A single arginine stands at the edge of an otherwise acidic and hydrophobic site on the putative toxin Doc from Sphingomonas. This site was the target of a helical minibinder of 75 residues. None of the binders was made or tested, and all structures and binding effects are computed predictions.

Target sequence: MVAEPIWLSADDVREIHDDQIAVFGGLPGEKDFGLIESAVHAPVNLYLYQGESDVLRLGVHLCHALVRNHGFLDGNKRTAAVAMIEFVAINGYLLMVPDDDAEQPILGRWVEAITAGDLSEAQLYARLAGFMRAIAG

Starting binder: MEYESLPELVQEFEEAANELKEEARRYRGSGGSSEDKSVYVKALRKFLKVLVALYNKNPSAAEEKVEKFAELMNQ

In silico complex, binder last:
Amino acid sequence: MVAEPIWLSADDVREIHDDQIAVFGGLPGEKDFGLIESAVHAPVNLYLYQGESDVLRLGVHLCHALVRNHGFLDGNKRTAAVAMIEFVAINGYLLMVPDDDAEQPILGRWVEAITAGDLSEAQLYARLAGFMRAIAG
Amino acid sequence: MEYESLPELVQEFEEAANELKEEARRYRGSGGSSEDKSVYVKALRKFLKVLVALYNKNPSAAEEKVEKFAELMNQ
Repeated sequence: MVAEPIWLSADDVREIHDDQIAVFGGLPGEKDFGLIESAVHAPVNLYLYQGESDVLRLGVHLCHALVRNHGFLDGNKRTAAVAMIEFVAINGYLLMVPDDDAEQPILGRWVEAITAGDLSEAQLYARLAGFMRAIAG
Repeated sequence: MEYESLPELVQEFEEAANELKEEARRYRGSGGSSEDKSVYVKALRKFLKVLVALYNKNPSAAEEKVEKFAELMNQ
């Protein structure tokens, strides 16, 4: 049996958000904390009811749920990206997406694309898979 | 106010990596307590920030340190 992932809590995500607002600015606070709680359960449900055990697939699903639910006033995309990175990291993988020459980080542009519906979860997964690196967990 | 040299970033990385290793061990030893998980996640966040800074400063040094860290985590 595949070991159950360590899940991020809604409070973990709120802490990520607080940090993102403190560093990069924007309005603090939540539109609805229940939307954050729902988002953090999305990958749990995918694992339990669809049998998904790929850590990156689960992290991508978390990221997408956070931007779709839009539970914070500002910084939803930045928070979602960091939450995905922290989720895969606590589960034994480093996700290291290098910057290109563009002004906006490449990961940020991909999260914008999934938010806009221009990129699917499967496409985001495929782009990120080459930047995953296993570590002990 | 802080401009960090590569040796200073390497030292910060090693300190963050050791802290992360200890908090991961504590979390596992507790059987997964929520309090220990919260501390572990915070140590992880700090580790990731320093790793990104190291990667931006010298990608080759960062890759070497990640490889060493992965070996240590498997001991």

In the starting model, binder helix 2 lay across the target's acidic D12, E15, D19 and E86 and hydrophobic A89 and I90. Helix 1 reached target I6, and helix 3 met the arginine, R133. Below, changed residues belong to the binder, and their contact partners to the target.

## Step 1: K42R+E63D

K42 in helix 2 formed a salt bridge with E15, and E63 in helix 3 formed one with R133. Once K42R+E63D was made, the predicted interaction was strengthened, and this variant became the working design. Both bridges persisted and D63 added a backbone hydrogen bond to R133, although binder F69 lost its packing on I135. The same charges may have fitted better on differently shaped side chains.

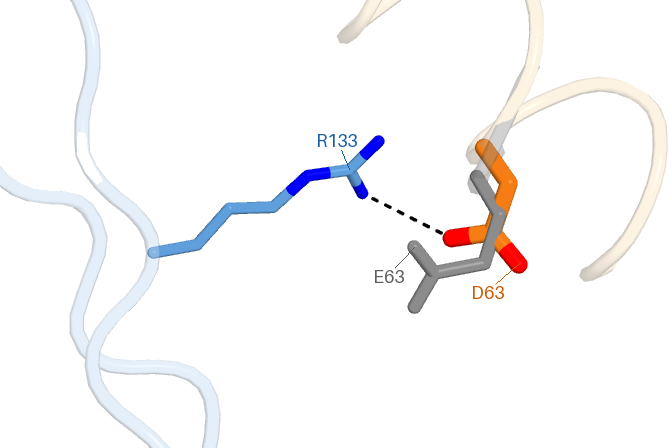
E63D beside target R133, with the old side chain gray, the new one orange and target residues blue. The close-ups each come from a single predicted structure, whose polar contacts are dashed; the text follows the consensus of the predictions, so the two can differ.

## Step 2: L44R+K49H

In helix 2, L44 rested against E86, A89 and I90, while K49 paired with D19. After L44R+K49H, the predicted affinity was far lower, and the changes were dropped. The binder could not be placed reliably, so its new contacts were unknown. Burying a charge against hydrophobic residues and giving D19 a mostly neutral histidine were both plausible costs.

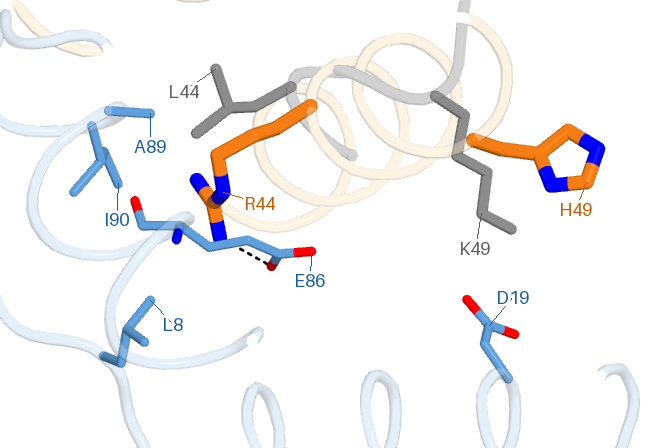
L44R+K49H with target L8, D19, E86, A89 and I90.

## Step 3: R42E+D63E

R42 bridged to E15, and D63 held R133. With R42E+D63E, the binder was expected to grip far more loosely than the working design, which was retained. E42 had no stable partner, and E63 only grazed R133. Because E63 merely restored the starting residue, the likelier cause was the acid placed at position 42, near target E15.

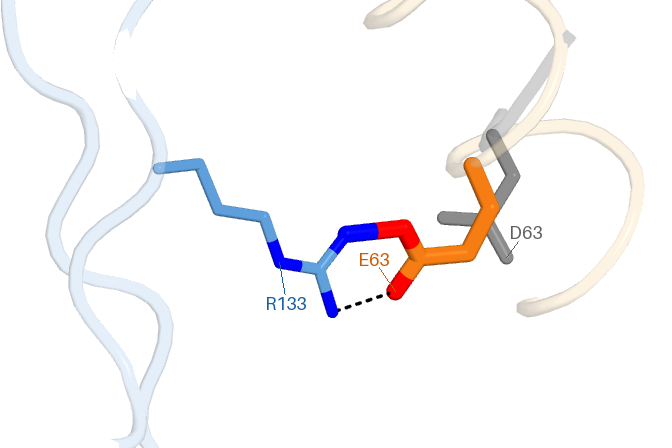
D63E beside target R133.

## Step 4: Y27R+Y40L

Y27 in helix 1 lay against I6, and Y40 in helix 2 against I90. The predicted effect of Y27R+Y40L was to reduce binding sharply, and the variant was set aside. R27 scarcely reached I6, whereas L40 still contacted I90. Broad aromatic rings may have covered these isoleucines better, though neither change was tried alone.

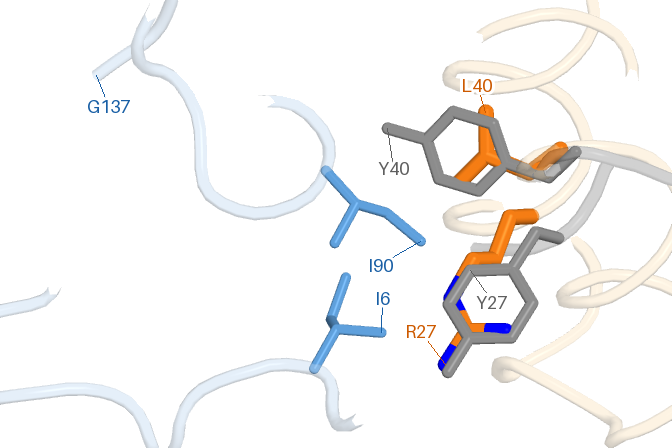
Y27R+Y40L with target I6, I90 and G137.

## Step 5: S38K+L44V+K65Q

In helix 2, S38 brushed D12 and L44 contacted E86, A89 and I90, while K65 in helix 3 had no lasting partner. Once S38K+L44V+K65Q was made, the modelled interaction was strengthened, and all three changes were carried forward.

V44 kept A89 and I90, K38 lightly touched D11, D12 and E15, and Q65 stayed free. Binder Y40 gained a hydrogen bond to the I90 backbone, V41 gained packing on I90, and L48 on I85, although K37 and D63 lost their salt bridges. A smaller residue at 44 may have let helix 2 settle closer, and the lysine may have suited its acidic surroundings.

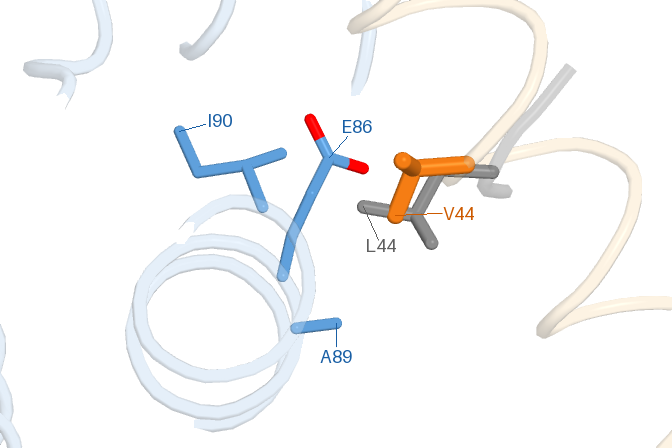
L44V with target E86, A89 and I90.

## Step 6: K37R+A70S

K37 in helix 2 leaned on I6 and hydrogen-bonded to the W7 backbone, while A70 in helix 3 skimmed R133 and I135. After K37R+A70S, the computed affinity was about the same, and the working design stood. R37 kept the lysine's contacts and added a salt bridge to D12, while S70 made no consistent contact. The added bridge may have been too exposed to water to contribute much.

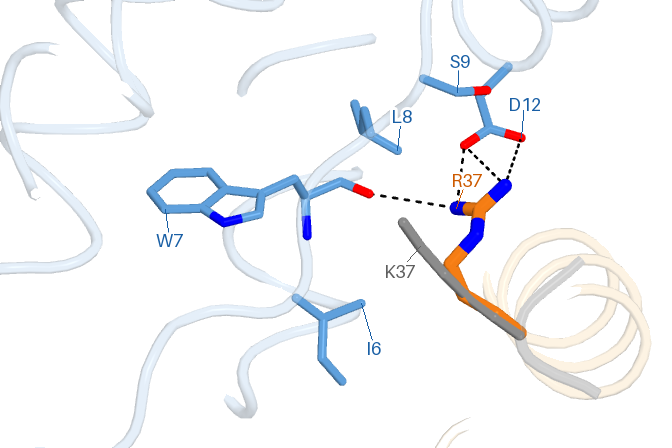
K37R with target I6, W7, L8, S9 and D12.

## Step 7: E15K+K37R

The binder's own E15, in helix 1, had no stable target contact, and K37 touched I6 and W7. With E15K+K37R, the binder was predicted to grip about as tightly as the working design, and neither change was kept. K15 remained unengaged. R37 held the W7 backbone and again bridged to D12, but lost its packing on I6. Together with step 6, this suggested that lysine and arginine served similarly here.

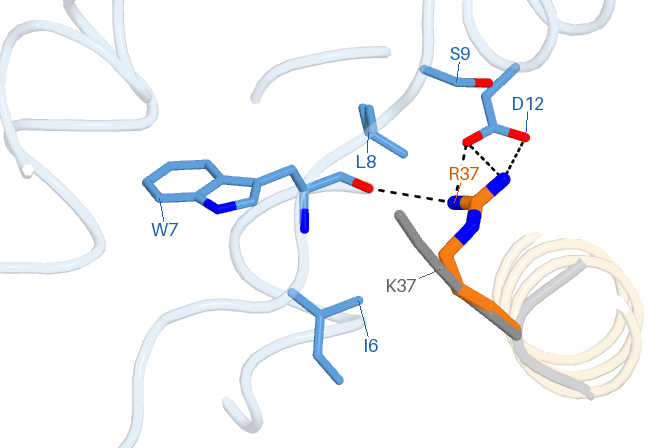
K37R among target I6, W7, L8, S9 and D12.

## Step 8: K37Y+L48M

K37 contacted I6 and W7, and L48, further along helix 2, sat against I85, E86 and A89. K37Y+L48M greatly reduced predicted binding and was discarded. No dependable arrangement of the complex emerged, so contacts could not explain the result. A bulky, neutral ring may have been a poor substitute for lysine near target D12, but the methionine could also have contributed.

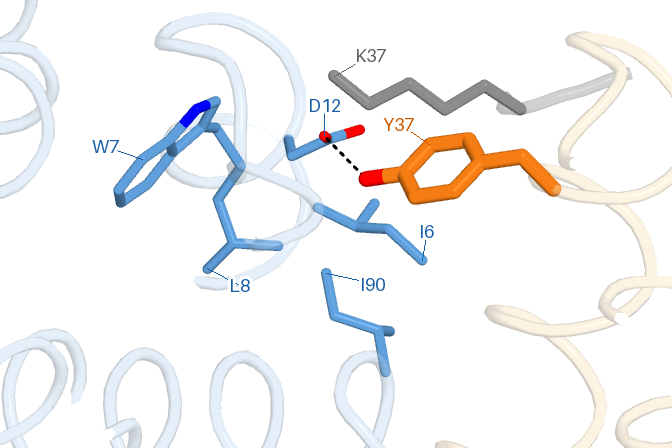
K37Y with target I6, W7, L8, D12 and I90.

## Step 9: R28K+A70S

R28 in helix 1 had no persistent contact in the working design, and A70 only grazed R133 and I135. Once R28K+A70S was made, the predicted interaction was essentially preserved, and the changes were not adopted. K28 brushed G137, and S70 brushed A134 and I135. Binder K49 lost its packing on D19, and binder E67 a salt bridge it had formed with R133. Both changed positions appeared peripheral.

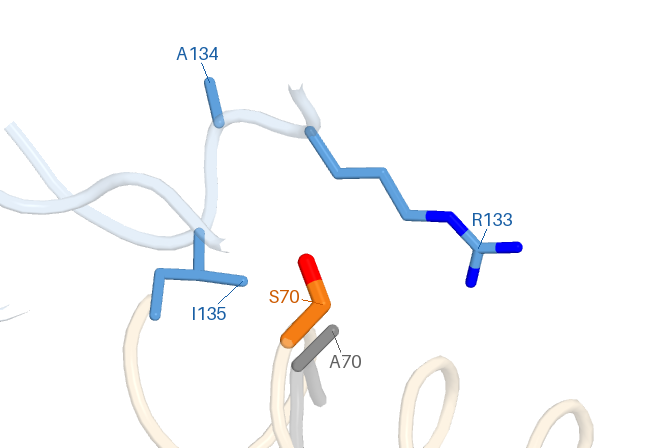
A70S with target R133, A134 and I135.

## Step 10: Y40I+K49A+L51P

In helix 2, Y40 packed against I90 and bonded to its backbone, K49 paired with D19, and L51 lightly touched L94 and M96. After Y40I+K49A+L51P, the expected affinity was much lower, and the working design was retained.

The binder shifted on the target. I40 kept the packing without the hydrogen bond, A49 lost D19, P51 pressed on L94 and M96, and binder R42 lost its bridge to E15. Proline probably distorted the helix, but its effect could not be separated from the loss of the polar side chains.

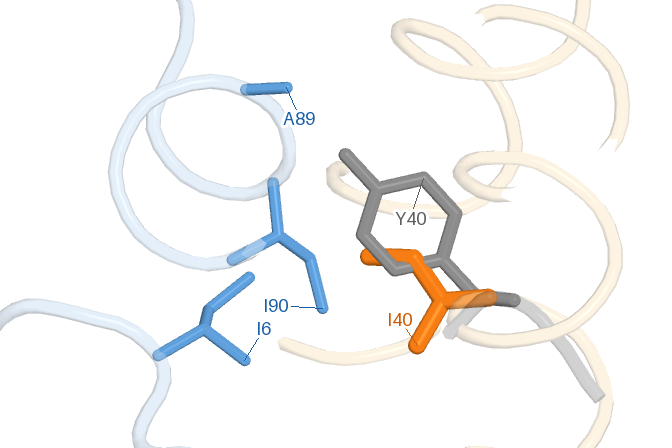
Y40I with target I6, A89 and I90.

## Step 11: K38E+R45K+A70L

K38 skirted D11, D12 and E15, and A70 skirted R133 and I135. R45, central in helix 2, bridged E15 and E86 and lay against I16. With K38E+R45K+A70L, the modelled grip was far looser, and the variant was dropped.

K45 bridged only to E15, E38 had no stable contact, L70 grazed R133 and A134, and binder R42 lost E15. A shorter cation and an added acid may together have weakened the charge match with the acidic patch.

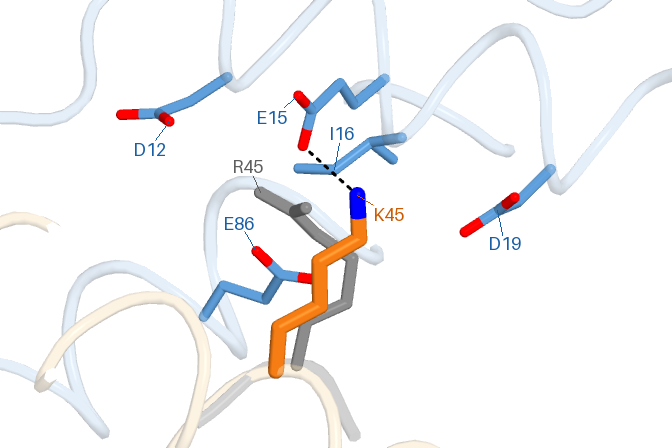
R45K with target D12, E15, I16, D19 and E86.

## Step 12: E4D+L20V

Neither E4, in the binder's opening loop, nor L20, in helix 1, contacted the target consistently. The computed effect of E4D+L20V was to improve binding, and the variant became the working design. D4 and V20 also stayed off the interface, but binder N74 gained a hydrogen bond to the I135 backbone. Direct contacts of the changed residues did not explain the gain, which may have come from a small adjustment of the binder's fold.

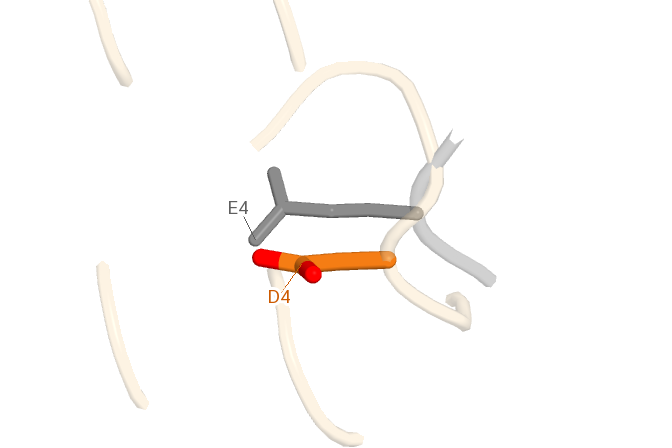
E4D, with no target residue close enough to be drawn.

## Step 13: Y55M+N56R

At the end of helix 2, Y55 rested on M96 and N56 had no regular partner. Once Y55M+N56R was made, the predicted interaction stayed at about the level of the working design, which was kept. M55 still covered M96, R56 formed a salt bridge with D99, and binder D63 regained its bridge to R133. As with K37R, extra ion pairs at the rim seemed to add little.

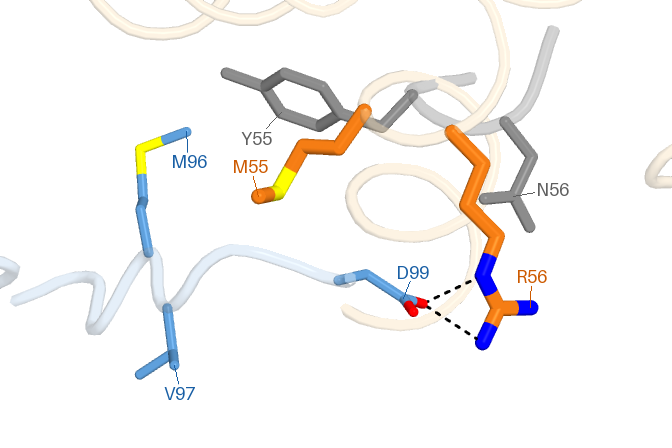
Y55M+N56R with target M96, V97 and D99.

## Step 14: Y40E+R45Q+E67I

Y40 contacted I6 and I90, R45 bridged E15 and E86, and E67 in helix 3 paired with R133. After Y40E+R45Q+E67I, the predicted affinity was far lower, and the changes were discarded. The binder's placement was too uncertain to assign contacts. Putting an acid against the isoleucines while removing charged partners on two helices probably cost both packing and electrostatic attraction.

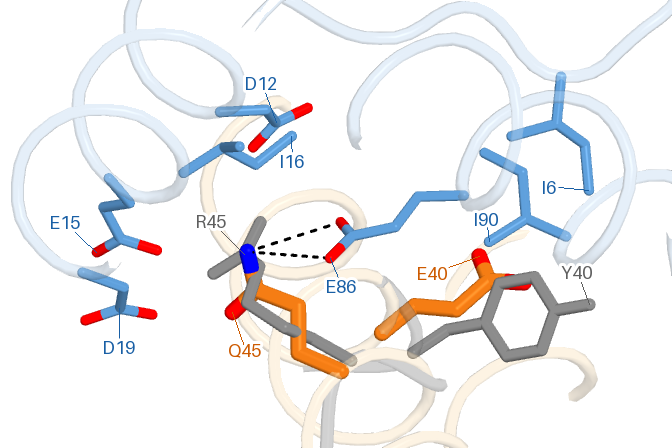
Y40E+R45Q with target I6, D12, E15, I16, D19, E86 and I90.

## Step 15: L48M+E67R+M73Y

L48 sat against I85, E86 and A89, while in helix 3, E67 paired with R133 and M73 just reached I135. With L48M+E67R+M73Y, the binder was expected to grip more loosely, and the working design stood. M48 contacted A89 and L94 but left I85 and E86, R67 had no stable partner, and Y73 lay on A136. The altered packing and lost salt bridge apparently outweighed the new contacts.

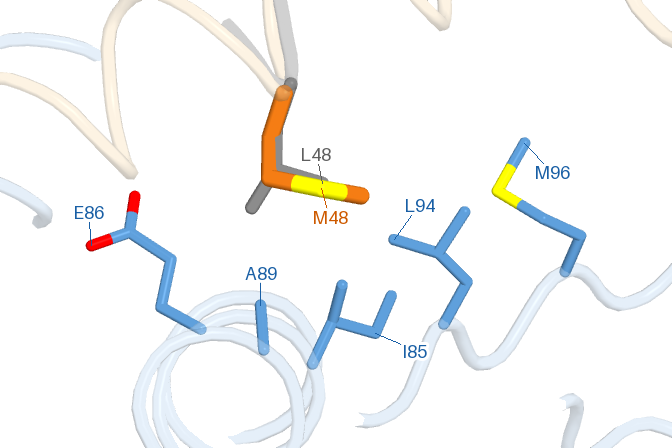
L48M with target I85, E86, A89, L94 and M96.

## Step 16: R45F+K49E+E67K

R45 formed salt bridges with E15 and E86, K49 with D19, and E67 with R133. R45F+K49E+E67K reduced predicted binding and was not kept. F45 packed against I16, D19 and E86, E49 brought a like charge close to D19, and K67 was unpaired. Lost charge pairing was the likely cost, perhaps partly offset by the ring's packing.

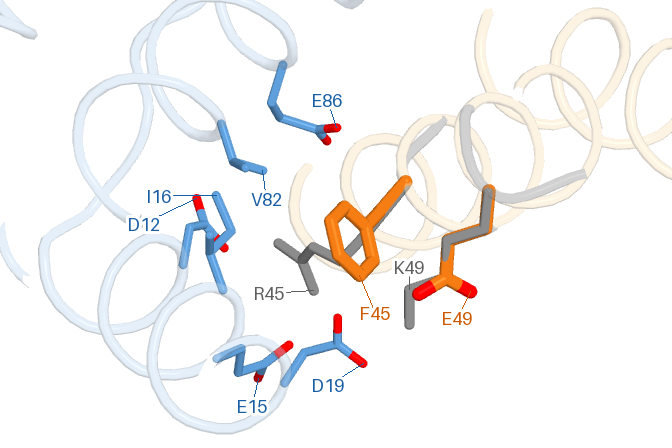
R45F+K49E with target D12, E15, I16, D19, V82 and E86.

## The final design

The best design came from step 12 and carried E4D+L20V+S38K+K42R+L44V+E63D+K65Q. Its predicted binding was far better than that of the starting binder, and its interface was modelled with confidence.

Final binder: MEYDSLPELVQEFEEAANEVKEEARRYRGSGGSSEDKKVYVRAVRKFLKVLVALYNKNPSAADEQVEKFAELMNQ

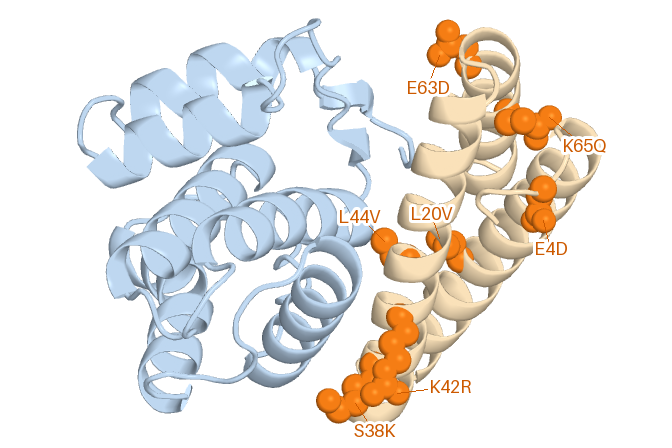
The final complex, with the target pale blue, the binder pale orange and side chains that differ from the start as orange spheres.

## What the target wants

The predictions favored a helix 2 with positive charges facing the target's acids: R42 toward E15, R45 between E15 and E86, and K49 toward D19. Lysine or arginine served at binder position 37, beside the W7 backbone. The hydrophobic surface was best met by tyrosines at binder positions 27 and 40, over I6 and I90, a compact valine at 44, against A89 and I90, and leucine at 48, against I85 and A89. Tyrosine or methionine at 55 covered M96. Helix 3 added V66 on L94, F69 on I135, an acidic E67 beside R133, and N74 hydrogen-bonded to the backbone of the target's tail.

The predictions disfavored variants with acids at binder positions 38, 40, 42 or 49, arginine at 44, methionine at 48 or proline within helix 2, as well as those that replaced Y40, R45 or E67. Extra salt bridges at the rim brought no clear gain. Because every step combined changes, these preferences are inferences about individual positions.